# Shaping a nanobody interface on the co-chaperonin GroES

Target, co-chaperonin GroES: MDIRPLHDRVVLKRDERQRHSPGGILIPDTAGEKPTEGRVMAVGKGKILDNGKVRPMDLRAGDRVLFGKYSGTEVKVAGEELIVAREEDIMAVIDEPSAERNN

Starting nanobody (VHH, 125 residues): QVQLQESGGGTVQPGGSLKLSCSAAPEIWRGIALAGWFRQAPGQEREFVAGIRFYDGSTYYADSVKGRFTISRDNAMNAVYLQMNSVKAEDTAVYYCAATNRVSLTDSEEDYDYWGQGTQVTVSS

In silico complex, binder last:
């Protein structure tokens, strides 16, 4: 099964709750009620406005984002657990340093 | 409005190298999750060459080019490239850039929504 997000929807991959340290030791995060972090895998073509025009998405594939724990709908695609949400459910893009962006 | 635009085509000797580029307006790239290259030689059907998934950089290659061609993207994700090394006569074709917002890699041309007009690559002695 494969999917393609429509309109203002986004497909997210949740970051793992536990992150490996450089030595391979798992460091569990304190979970629960904190917002969830993830990556945008794909975005729709944009929101269709009342006048019929399309407002482009503010997000793009590769963006690291913060979203609510209960946002979106979980779906399994090719063995991966993904989330389909609306752009409005995304709270923030998490900036990551890069040569072009930091310059 | 121009969708995708290929550049970098030309004539190259066997064993040589050539780098193709695919550009588009930033709003086109914002909607892209997967980009790839296809090619069509005279009298042949269009065939998949290489693909890249933007969110994690995963790549996929046709067997005929694996180890010789490398697909990549720029840091801003506003361009896609095809580095062609060790080219052969059978690499002669029109090369097309294509893109889609699907989440899984695909080598099926009908799954791609955006297409360029193509750039000619000719491998000759």
């Amino acid at each position: 099964m494969d999917i393609r997000p429509l309109h203002d929807r986004v497909v997210l991959k949740r970051d793992e709750r536990q992150r490996h340290s450089p030595g391979g030791i798992l460091i569990p995060d304190t979970a629960g009620e904190k917002p969830t972090e993830g990556r945008v895998m794909a975005v729709g073509k944009g929101k269709i406005l009342d006048n019929g025009k399309v407002r482009p998405m503010d997000l793009r594939a590769g963006d690291r984002v913060l979203f609510g724990k209960y946002s979106g709908t979980e779906v399994k695609v090719a063995g991966e657990e993904l989330i389909v949400a609306r752009e409005e459910d995304i709270m923030a893009v998490i900036d990551e340093p890069s040569a072009e962006r930091n310059n | 409005q121009v969708q995708l635009q290929e550049s970098g085509g030309g004539t190259v000797q066997p064993g040589g190298s050539l780098k193709l580029s695919c550009s588009a307006a930033p709003e086109i790239w914002r909607g892209i999750a997967l980009a790839g290259w296809f090619r069509q030689a005279p009298g042949q059907e269009r065939e998949f060459v290489a693909g890249i998934r933007f969110y994690d950089g995963s790549t996929y290659y046709a067997d005929s080019v694996k180890g010789r061609f490398t697909i990549s993207r720029d840091n801003a994700m506003n361009a896609v490239y095809l580095q062609m090394n060790s080219v052969k006569a059978e690499d002669t074709a029109v090369y097309y850039c294509a893109a889609t917002n699907r989440v899984s890699l695909t080598d099926s041309e009908e799954d791609y929504d955006y297409w360029g007009q193509g750039t000619q690559v000719t491998v000759s002695s």

Residues are numbered sequentially along each chain, not by an antibody scheme. All structures and effects on binding were computed, and none was measured.

The site combined the target's N-terminal segment (D2 to P5), a strand surface (V11 and M41 to V43) and the stretch around D58 and R60. The nanobody's CDR3 lay along the N-terminal segment and reached onto the strands, where A33 of CDR1 met target A42 and Y55 of CDR2 met target M41. Binder R30 and the framework backbone at A76 and M77 touched target R60.

Each design carried one mutation in the nanobody and was compared with the reference, the best design up to that point.

## The CDR loops at target R60, R4 and M41

The first mutation was R30→Q in CDR1. The arginine had hydrogen-bonded to the backbone of target D58 and rested against R60. Predicted binding was essentially unchanged, and R30 stayed. Glutamine still lay against target R60 and bonded to the backbone of M57 and L59 instead. This suggested that a neutral side chain could do the job if it reached the target's backbone.

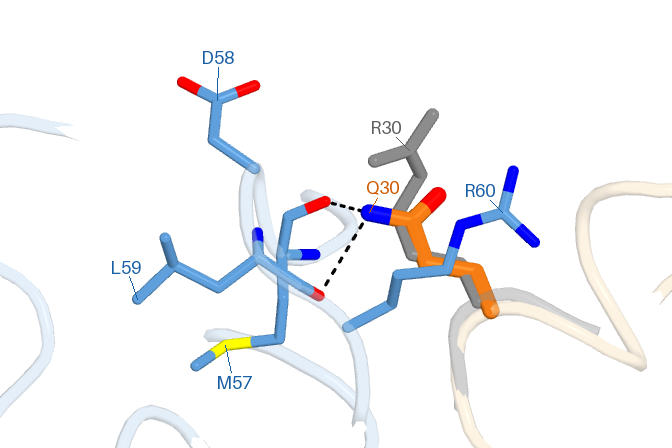
Binder R30→Q beside target M57, D58, L59 and R60, with the old side chain in gray, the new one in orange and target residues in blue. These views use one predicted model apiece and draw its polar contacts as dashes; the text goes by what most predictions agree on, which may be fewer bonds.

T100→A shortened a CDR3 residue that only grazed target R4. This design ranked lower. Alanine made no steady contact, binder R102 left target R4, and binder V103 traded its backbone hydrogen bond with target I3 for one to D2. The threonine may therefore have mattered mainly by holding its neighbors in position.

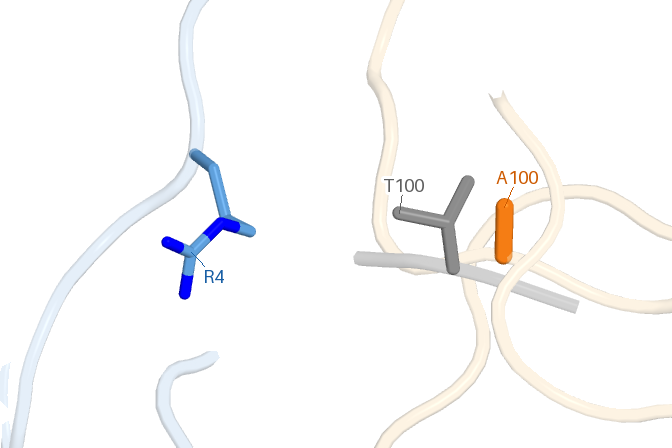
The T100→A mutation near target R4.

V103→L added a carbon to a CDR3 side chain that nestled against target I3, V11 and M41, while its backbone paired with that of I3. The model judged the design far less likely to bind and could not place it with confidence. Leucine is also hydrophobic, so its greater length and different branching were the likely problems.

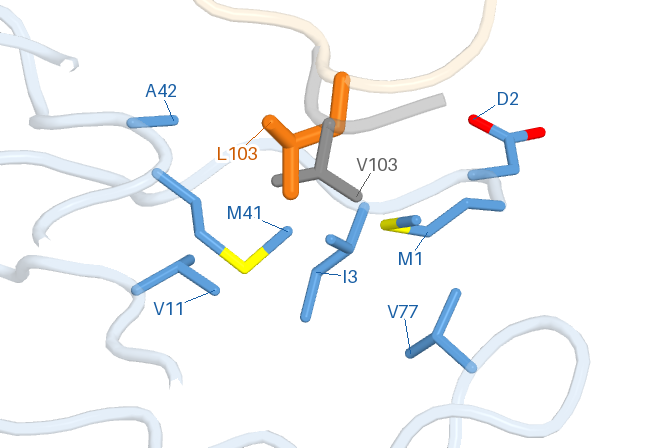
V103→L among target D2, I3, V11, M41 and A42.

In CDR2, Y55→W replaced a tyrosine that leaned on target M41. The design came out ahead in the prediction and became the reference. Tryptophan kept M41 and also reached target K13, R39 and A61. Its broader ring system probably covered more nonpolar surface, which can include the hydrocarbon stems of lysine and arginine.

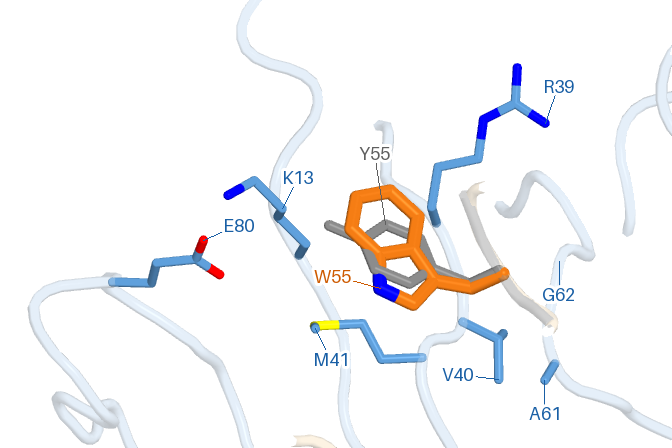
Y55→W with target K13, R39, M41 and A61.

## CDR3 along the target's N-terminal segment

With W55 in place, N101→D changed an asparagine that lay against target R4 and hydrogen-bonded to the backbone of P5 and V43. Predicted binding was greatly reduced, and no reliable arrangement of the complex emerged. Aspartate has nearly the same shape but lacks the amide NH2 that can donate hydrogen bonds to backbone carbonyls. Any attraction to target R4 apparently did not compensate.

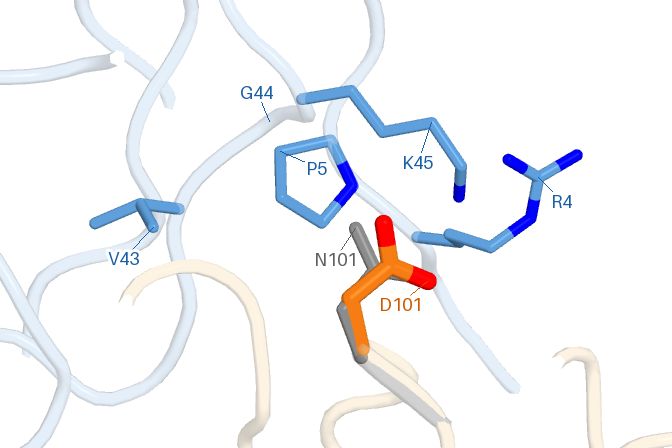
N101→D near target R4, P5 and V43.

N101→H put an imidazole ring in place of the same backbone-binding amide. This design ranked far lower, with its position on the target uncertain. Histidine can donate a hydrogen bond, but its bulkier ring probably could not match asparagine's geometry between target P5 and V43.

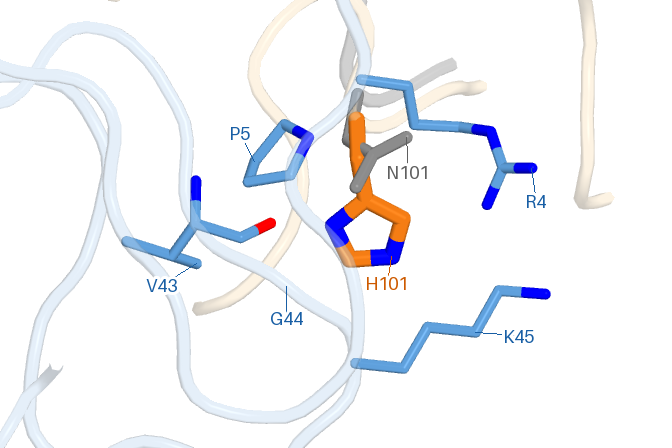
N101→H near target R4, P5 and V43.

V103→F brought an aromatic ring to the valine's place against target I3, V11 and M41. It fell far behind in the prediction. Phenylalanine kept I3 and M41 and reached target V77 and L82, but lost V11 and the backbone pairing with I3. Binder W55 also lost target R39 and A61. The ring seemed too large to fit without displacing the surrounding loops.

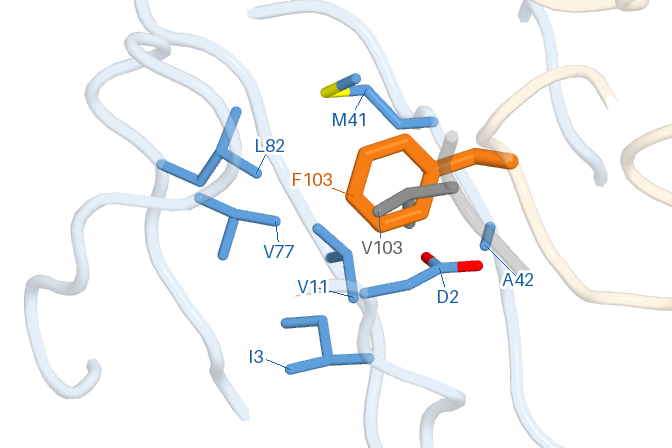
V103→F with target I3, V11, M41, V77 and L82.

V103→N offered those same hydrophobic neighbors of the valine a polar side chain of similar size. By the model, binding became much less likely, and the complex had no dependable structure. An amide buried among nonpolar groups would give up water with few hydrogen bonds in return, which may explain the result.

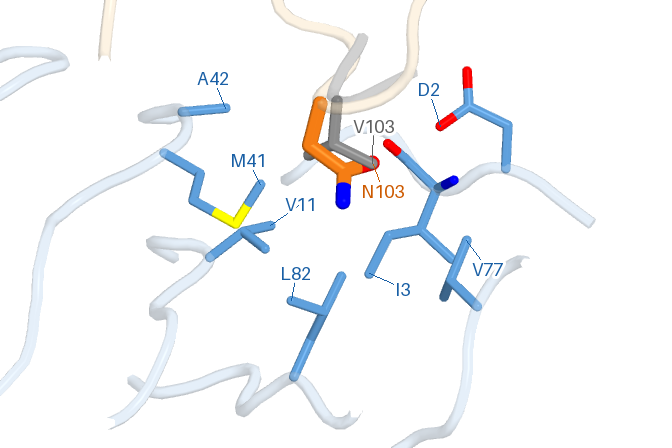
V103→N beside target I3, V11 and M41.

Further along CDR3, D113→Y replaced an aspartate that made only slight contact with target R4. Predicted binding was reduced, although the tyrosine settled against R4. The added contact was evidently no net gain, perhaps because a negative charge was better suited to this basic part of the target.

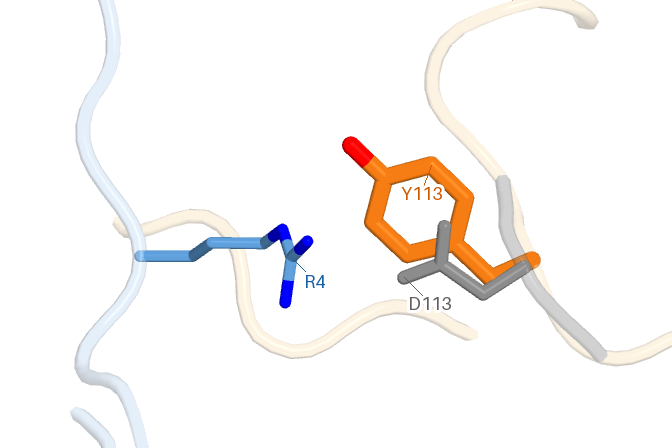
D113→Y next to target R4.

## CDR1 and CDR2 around target R60 and A61

F54→Y added a hydroxyl to a CDR2 ring that just brushed target A61. The design came out behind in the prediction. Tyrosine touched A61 as lightly as before, while the neighboring binder W55 lost its contact with that residue. The hydroxyl may have nudged the loop without finding a partner of its own.

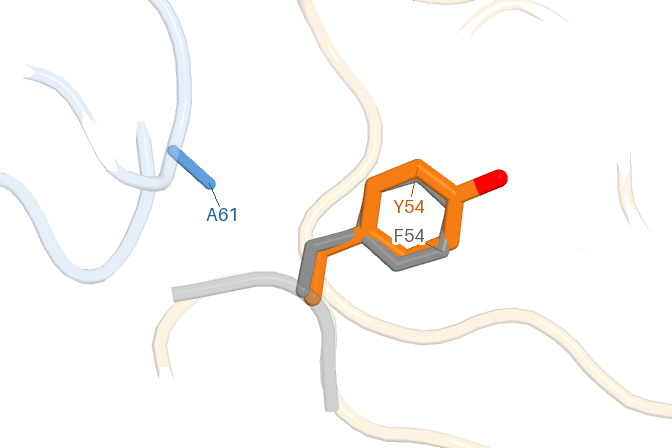
F54→Y near target A61.

R30→K kept the positive charge of an arginine that bonded to the backbone of target D58 and sat near the like-charged R60. The design ranked far lower, and the model found no convincing placement for it. Since glutamine had been tolerated, charge was unlikely to be what this position supplied. Arginine and glutamine both end in flat hydrogen-bonding groups, which may meet this backbone better than lysine's amine does.

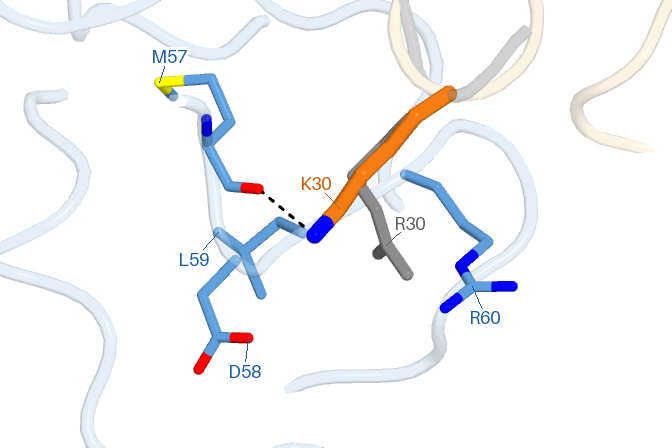
R30→K beside target M57, D58, L59 and R60.

W55→V put a small branched side chain where tryptophan had spanned target K13, R39, M41 and A61. Predicted binding dropped sharply. Valine kept R39 and M41 but missed K13 and A61, and a new contact between binder E27 and target P56 did not make up the difference. As in the comparison with tyrosine, broad coverage appeared to matter here.

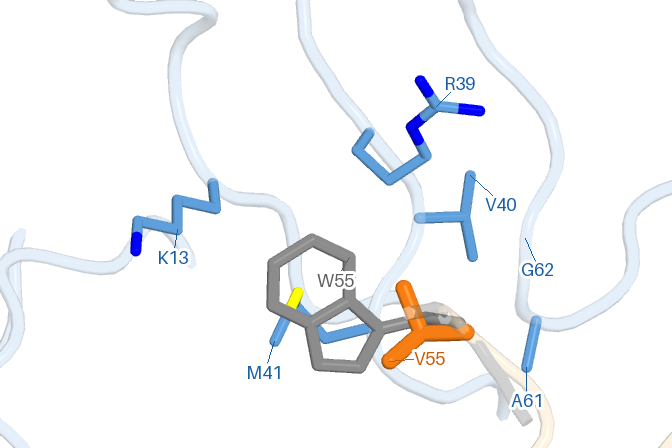
W55→V with target K13, R39, M41 and A61.

## CDR3 against target I3 and P5

V103→P altered the backbone as well as the side chain of the valine that paired with target I3 and touched V11 and M41. The model found this design much less likely to bind. Proline touched target I3, M41 and A42 but lost V11 and the backbone pairing. Binder S104 lost its backbone bond to target D2 and W55 lost A61, although R30 gained a bond to the backbone of target M57. Proline has no backbone NH and restricts the chain, so it probably disturbed CDR3's alignment with the target.

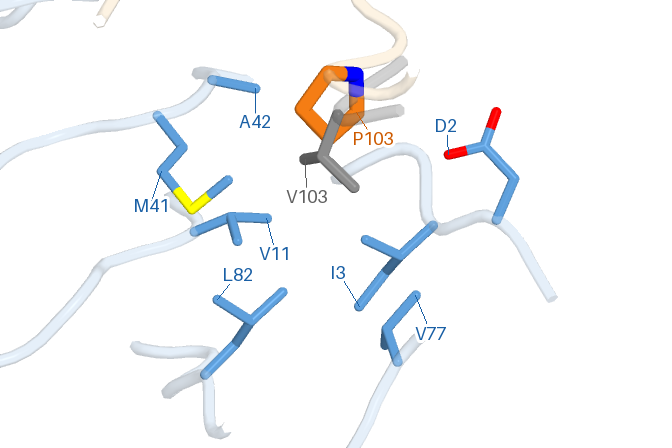
V103→P among target D2, I3, V11, M41 and A42.

N101→M substituted a flexible nonpolar chain for the amide that lay on target R4 and bonded to P5 and V43. It came out far behind in the prediction, with no trustworthy binding geometry. Methionine cannot donate side-chain hydrogen bonds. Together with aspartate and histidine, it pointed to a need for a compact, neutral donor.

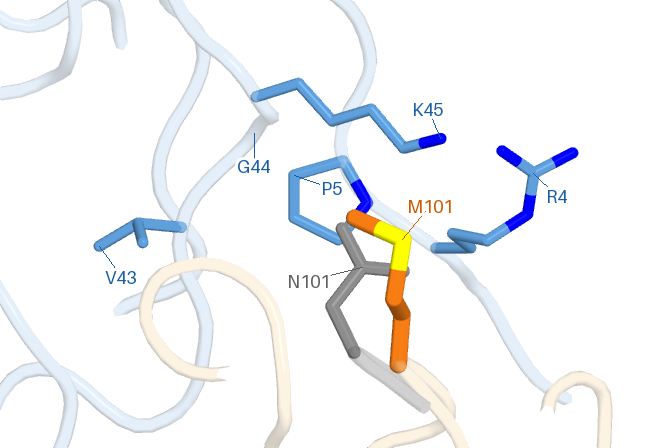
N101→M near target R4, P5 and V43.

V103→K introduced a long, charged side chain where valine had met target I3, V11 and M41. Predicted binding was much reduced, and the nanobody could not be confidently located on the target. Both the length and the cost of burying a charge probably counted against lysine. Every substitution here was consistent with a snug nonpolar pocket beside a backbone hydrogen bond.

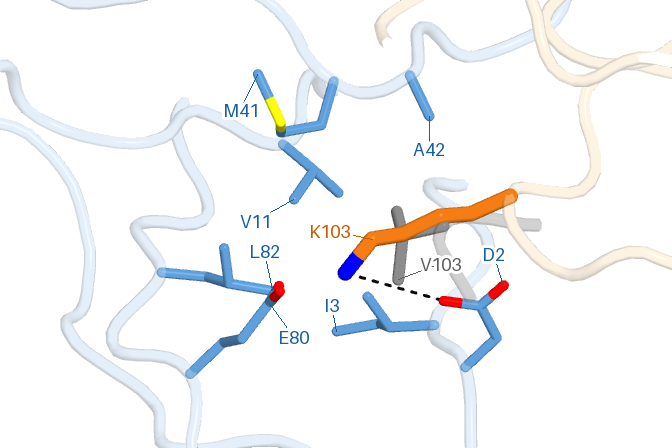
V103→K with target I3, V11, M41, E80 and L82.

## The flanks of the site

G31→S gave a side chain to a CDR1 glycine that had only skimmed target V43. The design ranked higher and became the reference, now carrying S31 and W55. Serine rested against target K45, binder Y114 also came into contact with K45, and binder R30 gained target M57. The small side chain may have filled a gap, or steadied a loop that glycine had left flexible.

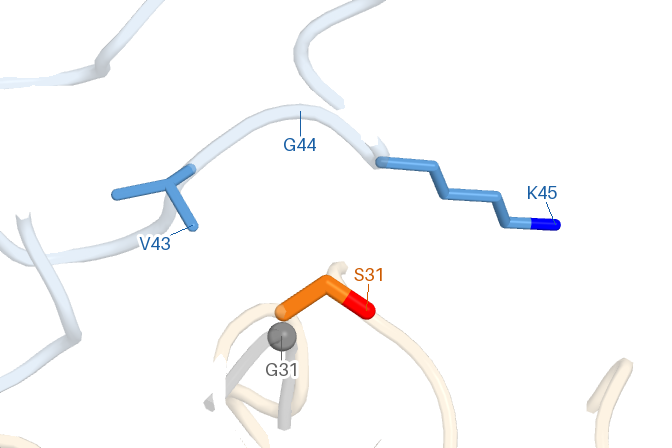
G31→S beside target V43, G44 and K45.

R30→Q was then tried in this background, where the arginine touched target M57, bonded to the backbone of D58 and lay near R60. It again came out about level in the prediction, so R30 was retained. Glutamine bonded to the backbone of target M57 and L59 and lay against M57 and R60. Removing the like-charge pairing brought no clear benefit, and the two residues appeared to be alternative ways of holding this stretch.

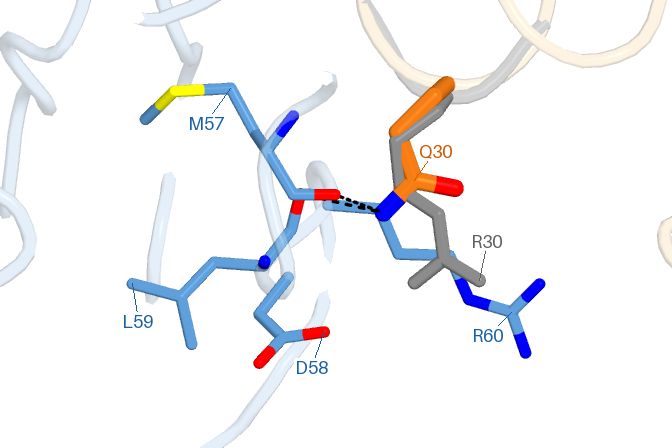
R30→Q in the S31 and W55 background, with target M57, D58, L59 and R60.

In CDR3, Y114→R replaced the tyrosine that lay against target K45. Predicted binding improved, and R114 joined S31 and W55 in the reference. Arginine kept the contact with K45 but placed two positive charges close together, and binder R30 lost its contact with target M57. These changes did not explain the gain.

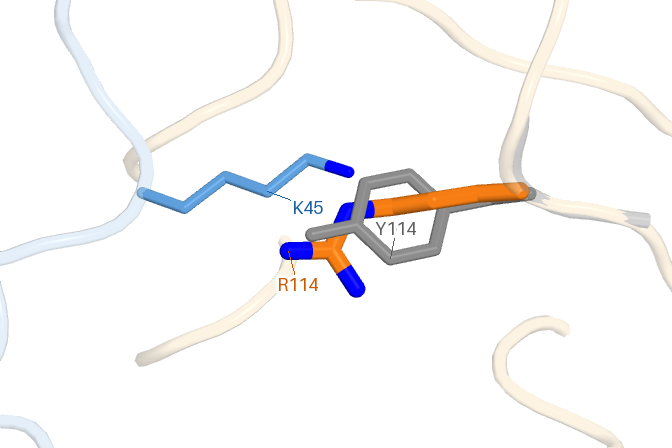
Y114→R next to target K45.

S104→M changed a CDR3 serine that touched target D2 and hydrogen-bonded to it through both backbone and side chain. The design was about as likely to bind, by the model, and the reference stood. Methionine kept the backbone bond and the contact with D2, gave up the hydroxyl's bond, and reached target V77 and A78. The new nonpolar contact may have roughly offset the lost polar one.

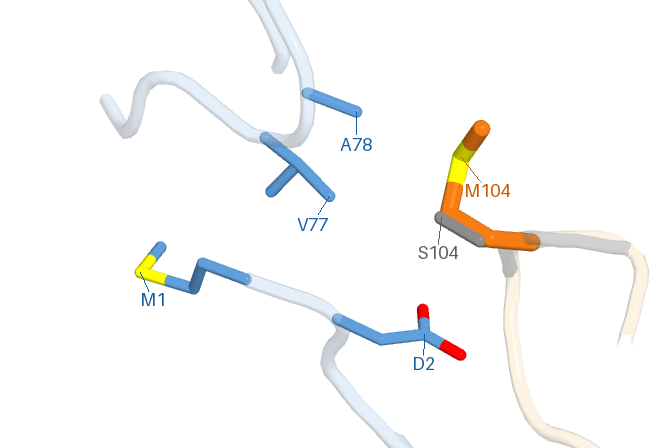
S104→M with target M1, D2, V77 and A78.

## The assembled interface

The best design overall carried G31→S, Y55→W and Y114→R. It ranked far higher than the starting nanobody, and its interface was predicted with confidence.

Final nanobody: QVQLQESGGGTVQPGGSLKLSCSAAPEIWRSIALAGWFRQAPGQEREFVAGIRFWDGSTYYADSVKGRFTISRDNAMNAVYLQMNSVKAEDTAVYYCAATNRVSLTDSEEDYDRWGQGTQVTVSS

In this model, binder R102 formed a salt bridge with target D2, and binder D113 formed one with target K45, which might have tempered the repulsion between K45 and binder R114. At the margins, binder E27 touched target P56, and framework R73 hydrogen-bonded to the backbone of the target's C-terminal N103.

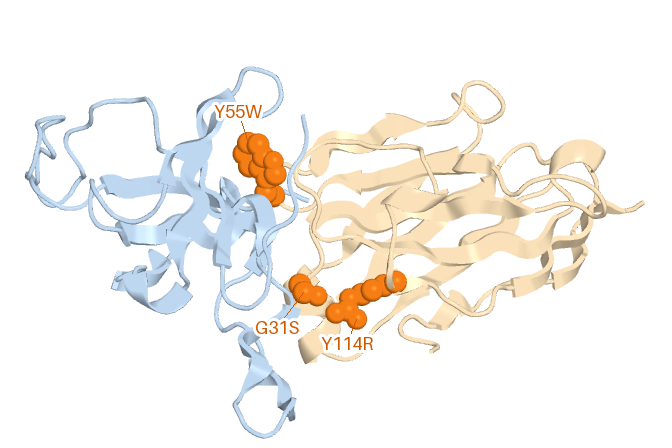
The final complex, with the target in pale blue, the nanobody in pale orange and the side chains that differ from the start as orange spheres.

## What GroES wants from a binder

The predictions favored a closely fitted CDR3 core. Binder position 101 needed asparagine, a compact amide able to bond to the backbone of target P5 and V43. Position 103 needed valine, small and nonpolar against target I3, V11 and M41, with its backbone paired to I3. At position 55, the model preferred a broad aromatic, tryptophan, spanning target K13, R39, M41 and A61.

The flanks allowed more choice in the predictions. Arginine or glutamine served at binder position 30 against the target backbone from M57 to L59, and serine or methionine served at 104 beside target D2. Near target K45, serine was favored over glycine at binder position 31 and arginine over tyrosine at 114, the latter for unclear reasons.

The predictions argued most strongly against larger, polar or proline residues at binder position 103, an acid, ring or nonpolar chain at 101, a small side chain at 55, and lysine at 30. They also favored leaving binder F54, T100 and D113 alone, since even these lightly contacting residues were costly to replace in the model.